# An antibody Fv against a bacterial ABM domain-containing protein

The target was a bacterial ABM domain-containing protein.

Target sequence: MVGGLKVILVKAGHEQEFERLFGELRETMREREPGCLLYALLRSQTNSRSYIVQEQYRDQASLDAHETSEHGKIYFPKIRAVLESITVEYFDVVIS

Starting Fv, numbered sequentially along each chain: VH: EVQLVESGGGLVQPGGSLRLSCAASEITVGRYDMRWVRQAPGKGLEWVSDIDGDSDINYADSVKGRFSISRDNSKNTMYLQMSDLRAEDTAVYYCARGSGWSGDAMDVWGQGTTVTVSS VL: DIQMTQSPASLSASVGDRVTISCQASQDIDKYLNWYQHKPGRAPKLLIFDAKLLNTGVPSRFSGSGSGTHFTLTISSLQPEDIATYYCLQSYSSPSTFGGGTKVEIK

Backbone model:
Amino acid sequence: MVGGLKVILVKAGHEQEFERLFGELRETMREREPGCLLYALLRSQTNSRSYIVQEQYRDQASLDAHETSEHGKIYFPKIRAVLESITVEYFDVVIS
Amino acid sequence: EVQLVESGGGLVQPGGSLRLSCAASEITVGRYDMRWVRQAPGKGLEWVSDIDGDSDINYADSVKGRFSISRDNSKNTMYLQMSDLRAEDTAVYYCARGSGWSGDAMDVWGQGTTVTVSS
Amino acid sequence: DIQMTQSPASLSASVGDRVTISCQASQDIDKYLNWYQHKPGRAPKLLIFDAKLLNTGVPSRFSGSGSGTHFTLTISSLQPEDIATYYCLQSYSSPSTFGGGTKVEIK
């Protein structure tokens, strides 16, 4: 089981566009990524441009499928276009 | 941890052949865009070949007809078959992975394997 | 093919200096420009993708800017471990092409 964390800063004025794009991606993932167990967007309570994405995948093959997905080819470029910064780390799930 | 490990480099005479391997751990090589990049002594990085998740293949003009990229998904390994080797093919050869989230950027690289073409 | 021109070819700077490296594309490549760091005897390392986005684990002193045909990589405060050759790479069209590299040294 693979956990993931994205820490995101959105370009000023693009917060609503980011949330809309993310929402569309997430709905598509519900239909097409059965190996994605968690994909949640959290917005910072103190900085409205700061977000976290919490991720969990059944196995590495499920994460690989997410990263190379046809819907990712559509949404990942659109989401990247509204970001100021992003960091991504993946983890072994130790306790869940 | 995600790792790529190249092997198969060595000393070879002009006109000879070598097969390079890129073994992957912790990722499914058949899903990613996989690439060979080389660096000749005293030169910069040069793209050589790639194979994407749909098995579409590209080559640099300098190696077309002499090099063949492939992969074996059952072994999670990519290969570069090099034939009709020339002195200008002397280089360190790296394999690398492209990721859809990174917009074709090569976010994972191997340590390289050295090919020396010398008489 | 799209030509990528880096400048300078080499530079020497002191620890703590701000360093800027330029990359020029022969045609509009939008934001599809990546930066790599290559240290002697080690694998190349992705620093920046899509011109401005910092890759995981890369120190925040690195930043990228630009779009279209002109791009820069900036190191806000040069450190000894930043001795390397830096390459830009366009990923706009096949074949992807590297710049000639910029060698960074400490005085």

Every structure and binding effect described here was computed, and none was measured.

## The heavy-chain loops and CDR-L2

The first candidate combined VH Tyr32Leu in CDR-H1 with VH Ser99Lys in CDR-H3. Tyr32 had hydrogen-bonded to target Asp64 and Glu67 and packed against both and Thr68, while Ser99 only grazed Glu67. With both mutations in the sequence, predicted affinity was lower, and the starting design remained the incumbent. No reliable pose emerged. Leucine cannot make the tyrosine's hydrogen bonds, but either mutation could have been responsible.

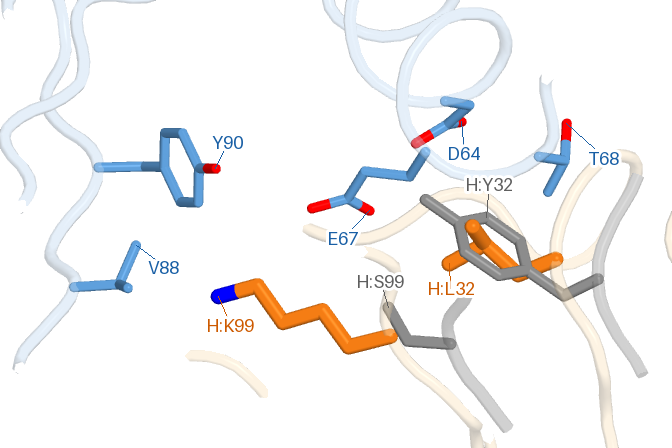
VH Tyr32Leu and Ser99Lys with target Asp64, Glu67 and Thr68, showing old side chains in gray, new ones in orange and target residues in blue. Dashes in these pictures mark polar contacts in a single prediction; the text follows the consensus of the predictions, so the two can differ.

VL Leu53Gly removed a CDR-L2 side chain that lay against target Arg80, Leu83, Ser85 and Ile86. It was a probable impairment of binding. The complex could not be modelled with confidence; presumably glycine left that surface uncovered and loosened the loop.

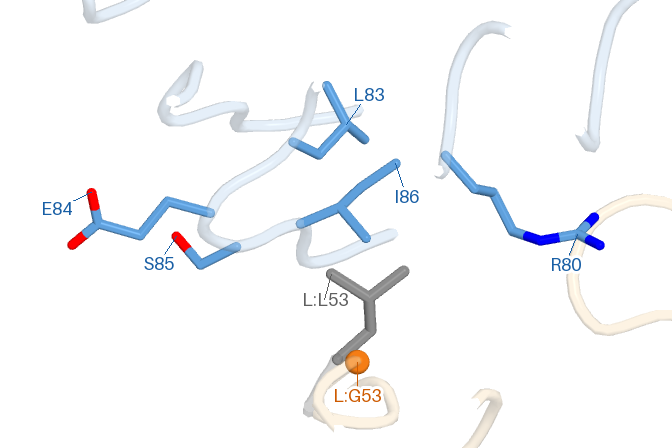
VL Leu53Gly laid onto the earlier pose, with target Arg80, Leu83, Ser85 and Ile86.

VH Asp54Asn neutralized a CDR-H2 carboxylate that sat near the like charge of target Glu70. This variant was predicted to bind worse, and its placement was uncertain. Relieving a repulsion would ordinarily help, so that contact did not explain the result.

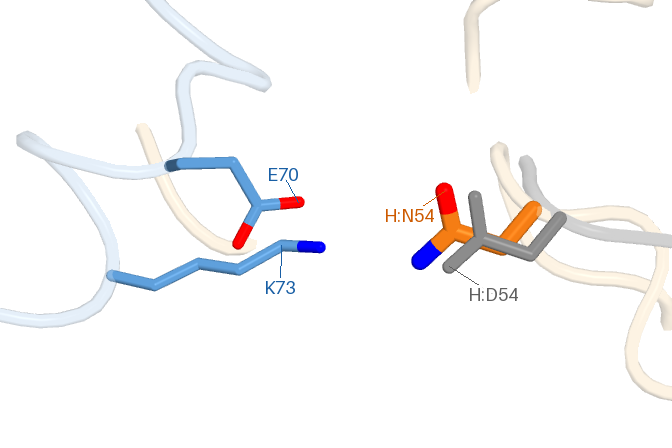
VH Asp54Asn laid onto the earlier pose, with target Glu70 and Lys73.

## Around the helix bearing Asp64 and Glu67

VH Ser99Asn changed only the serine that brushed target Glu67. Once it was in place, predicted affinity was higher, and this candidate became the incumbent. Asn99 hydrogen-bonded to Glu67, probably because its longer side chain brought a donor within reach of the carboxylate.

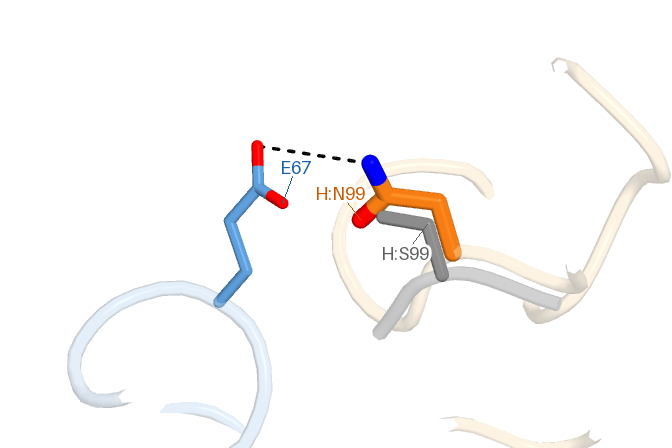
VH Ser99Asn with target Glu67.

VH Arg31Tyr replaced a CDR-H1 arginine resting on target Asp64, Ala65 and Thr68. The model marked it as a probable setback. Tyrosine covered the same residues, and VH Trp101 gained a hydrogen bond to target His66. However, Trp101 lost its backbone hydrogen bond to target Arg80, and VH Ile27 stopped packing on Asp64. The cost may have come from these shifts in neighboring contacts.

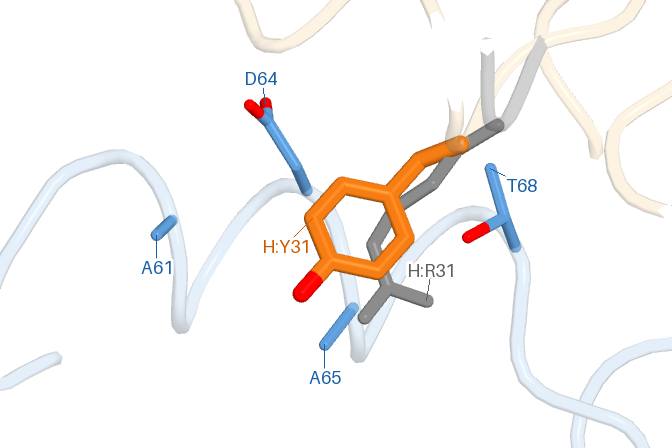
VH Arg31Tyr with target Asp64, Ala65 and Thr68.

The next candidate paired VH Asp54Ser with VH Asn99Val. In the incumbent, Asp54 lightly touched target Lys73, and Asn99 held Glu67. The pair was predicted to bind far worse and gave no dependable pose. Valine cannot donate a side-chain hydrogen bond, but removing Asp54 had already been unfavorable alone, so both changes were suspects.

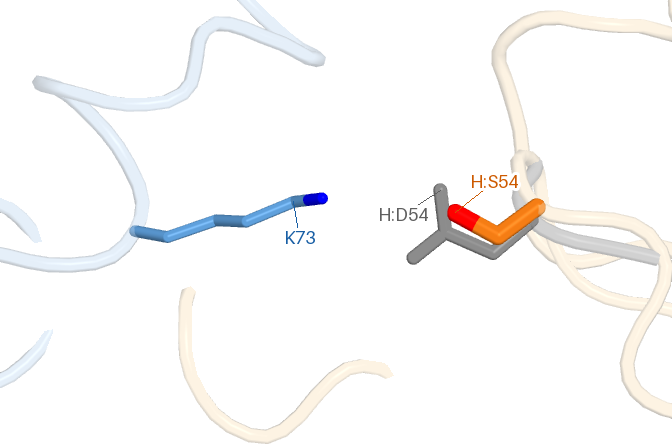
VH Asp54Ser laid onto the earlier pose, with target Lys73.

VH Gly100Pro altered a CDR-H3 glycine in marginal contact with target Glu67, Phe76 and Arg80. With proline there, computed affinity rose, and the mutation was carried forward. The ring packed on Glu67 and Thr68, and its backbone hydrogen-bonded to Arg80. VH Arg31 gained a hydrogen bond to Thr68, although VH Ile27 lost its packing on Asp64. Proline likely added contact surface while stiffening the loop in a suitable shape.

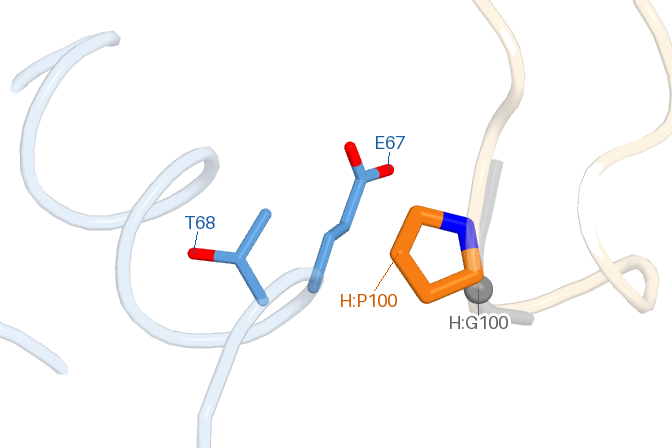
VH Gly100Pro with target Glu67 and Thr68.

## CDR-L2 and the heavy-chain side of the interface

VL Lys52Tyr exchanged a CDR-L2 lysine that scarcely reached target Glu84. It was a probable improvement, and a large one, giving a new incumbent. Tyr52 packed on Glu84 and hydrogen-bonded to the backbone of target Leu83. These gains apparently outweighed the loss of the bond from VH Arg31 to Thr68 and the return of VH Asp54 toward Glu70. A rigid ring with a polar tip seemed to suit this strand edge better than a flexible positive charge.

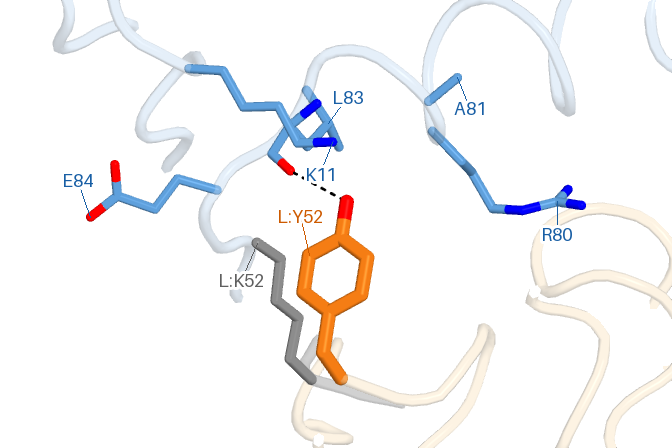
VL Lys52Tyr with target Lys11, Arg80, Leu83 and Glu84.

VH Arg31Tyr was then combined with VH Asn99Lys, changing the arginine on target Asp64, Ala65 and Thr68 and the asparagine bonded to Glu67. The modelled interface bound worse. Tyr31 kept the packing, Lys99 formed a salt bridge with Glu67, and new contacts included a bridge from VH Asp54 to target Lys73. But VH Arg97 lost its own bridge to Glu67, so lysine may merely have displaced an existing partner. Its effect could not be separated from that of Tyr31.

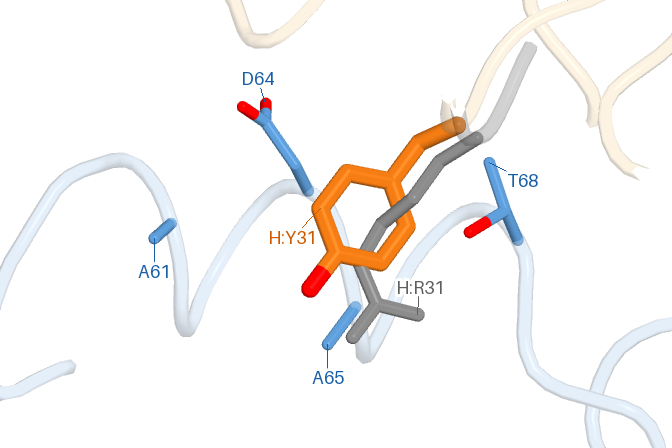
VH Arg31Tyr with target Asp64, Ala65 and Thr68.

VL Tyr52Ser took away the ring that lay on target Glu84 and bonded to the Leu83 backbone. After this mutation, predicted affinity fell. Serine made no lasting target contact, and small gains elsewhere, including VL Leu53 packing on Arg80, did not compensate. A hydroxyl evidently needed the ring's reach and surface to be useful here.

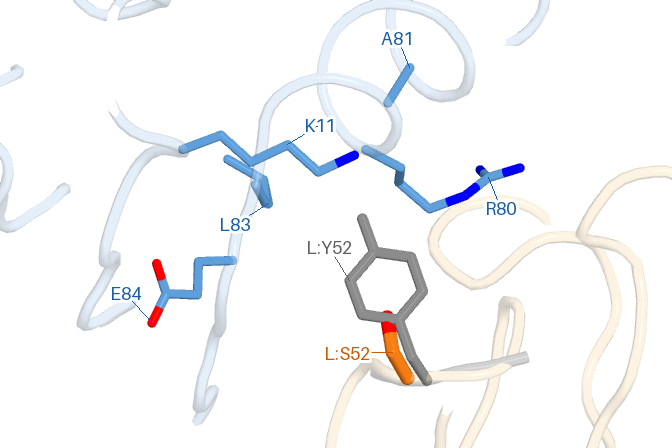
VL Tyr52Ser with target Leu83 and Glu84.

## CDR-H3 and CDR-H1

VH Arg31Lys came together with VH Arg97Trp. Arg31 had packed on target Asp64, Ala65 and Thr68, and Arg97, at the base of CDR-H3, had formed the salt bridge to Glu67. The result was a probable severe impairment, with no trustworthy pose. Trading a charge partner for a bulky indole seemed the likelier cause, though neither mutation was tested alone.

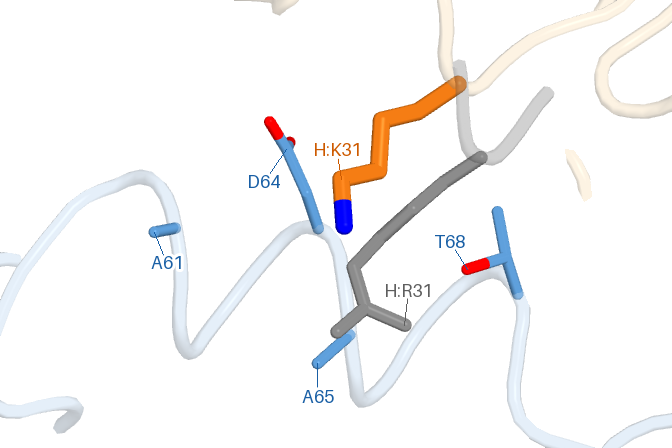
VH Arg31Lys with target Asp64, Ala65 and Thr68.

VH Pro100Lys replaced the ring packed against target Glu67 and Thr68. For this variant, predicted binding was weaker. Lysine made a backbone hydrogen bond to Arg80 but packed on target Lys73 instead, and VH Trp101 lost its backbone bond to Arg80. VL Tyr52 gained contact with target Lys11. A looser loop and two adjacent positive charges could both have contributed to the decline.

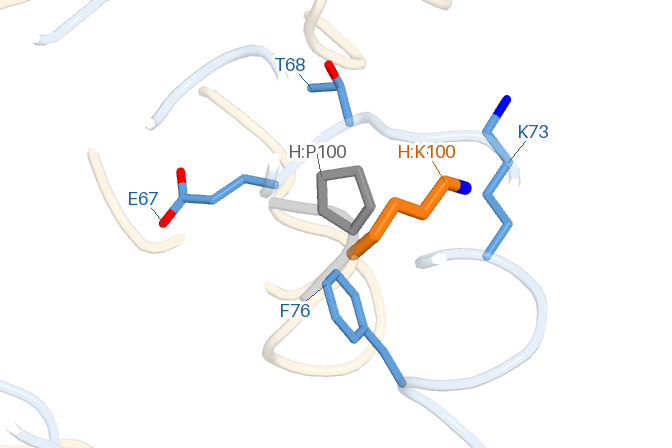
VH Pro100Lys with target Glu67, Thr68 and Lys73.

VH Arg31Phe was paired with VH Gly98Ala. Arg31 still rested on target Asp64, Ala65 and Thr68, whereas Gly98 in CDR-H3 had no persistent target contact. With both present, predicted affinity was higher, and the pair entered the incumbent. Phe31 covered the same patch, and Ala98 stayed clear of the target. The VH Glu26 backbone gained a hydrogen bond to target Gln60 and VL Thr56 packed on target Thr87, while VH Pro100 lost its packing on Glu67. Alanine may have steadied the loop, or phenylalanine may have fitted where tyrosine had not; the contacts did not settle which.

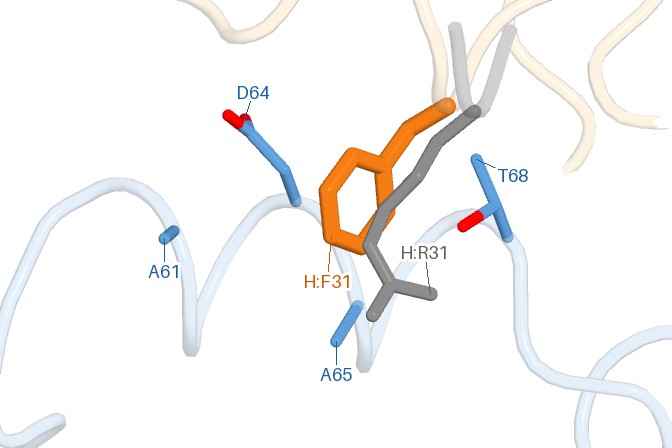
VH Arg31Phe with target Asp64, Ala65 and Thr68.

VH Ile27Lys changed a CDR-H1 residue that only skimmed target Gln60 and Asp64. This was a probable major loss of binding, and no convincing pose was found. Such slight contacts could not account for it. Isoleucine may have supported the loop from within, a role poorly suited to a charged side chain.

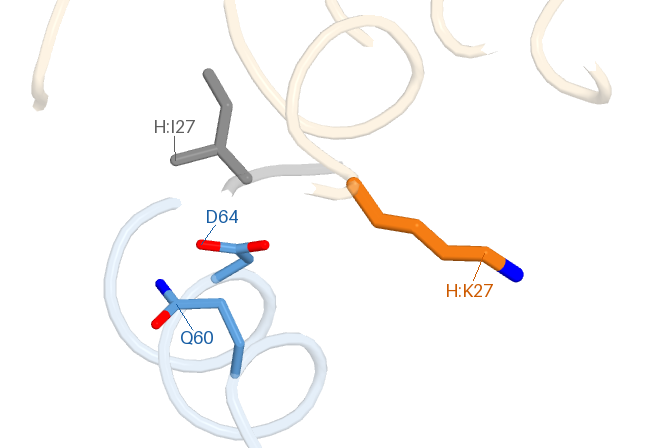
VH Ile27Lys laid onto the earlier pose, with target Gln60 and Asp64.

VH Tyr32Arg replaced the tyrosine that hydrogen-bonded to target Asp64 and Glu67 and packed on Asp64 and Thr68. The variant was predicted to bind far worse. Arginine formed salt bridges with both acids and packed on Glu67 and Thr68, and VH Asp54 bridged to target Lys73. Yet the backbone bonds from VH Glu26 to Gln60 and VH Thr28 to Asp64 disappeared, as did Phe31's packing on Asp64. The tyrosine probably seated the whole loop in a way that charge pairing could not replace.

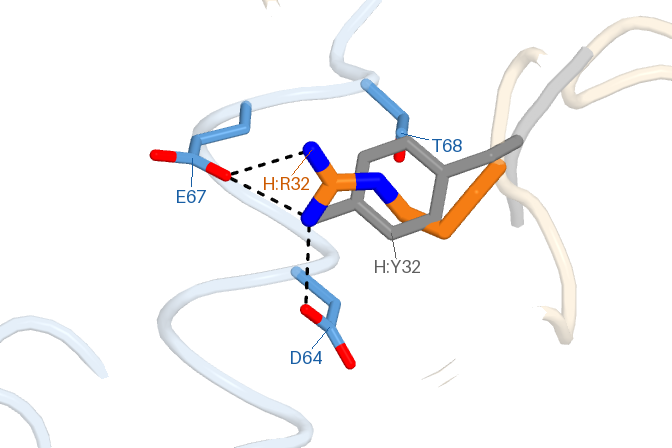
VH Tyr32Arg with target Asp64, Glu67 and Thr68.

## What this target wants from a binder

The best design carried VH Arg31Phe, Gly98Ala, Ser99Asn and Gly100Pro with VL Lys52Tyr. It was predicted to bind far better than the start, through a confidently modelled interface.

Final sequence: VH: EVQLVESGGGLVQPGGSLRLSCAASEITVGFYDMRWVRQAPGKGLEWVSDIDGDSDINYADSVKGRFSISRDNSKNTMYLQMSDLRAEDTAVYYCARANPWSGDAMDVWGQGTTVTVSS VL: DIQMTQSPASLSASVGDRVTISCQASQDIDKYLNWYQHKPGRAPKLLIFDAYLLNTGVPSRFSGSGSGTHFTLTISSLQPEDIATYYCLQSYSSPSTFGGGTKVEIK

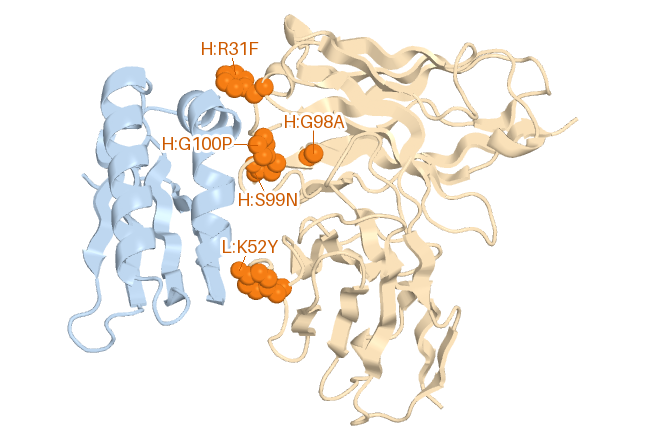
The whole final complex, with the target pale blue, the binder pale orange and side chains that differ from the start as orange spheres.

Along target Asp64, Glu67 and Thr68, the predictions favored rings and well-placed hydrogen-bond donors: tyrosine at VH 32, asparagine at VH 99 and proline at VH 100, with VH Arg97 supplying the salt bridge. Phenylalanine at VH 31 and alanine at VH 98 were supported only as a pair. VH Trp101 packed on target Lys6, Phe76 and Ile86 but was never varied.

Around target Arg80, Leu83 and Glu84, the predictions favored an aromatic donor at VL 52 and a hydrophobic side chain at VL 53. In the final model, VL Tyr52 also hydrogen-bonded to target Lys11 and the Arg80 backbone, while VL Asp50 paired with Arg80's charge.

The predictions argued against shrinking VL 52 or 53, placing tyrosine at VH 31, or disturbing VH Ile27 and Asp54, however dispensable their contacts looked. They also discouraged adding positive charge simply because the helix was acidic: every candidate that introduced lysine or arginine had weaker predicted binding, even when it made new salt bridges.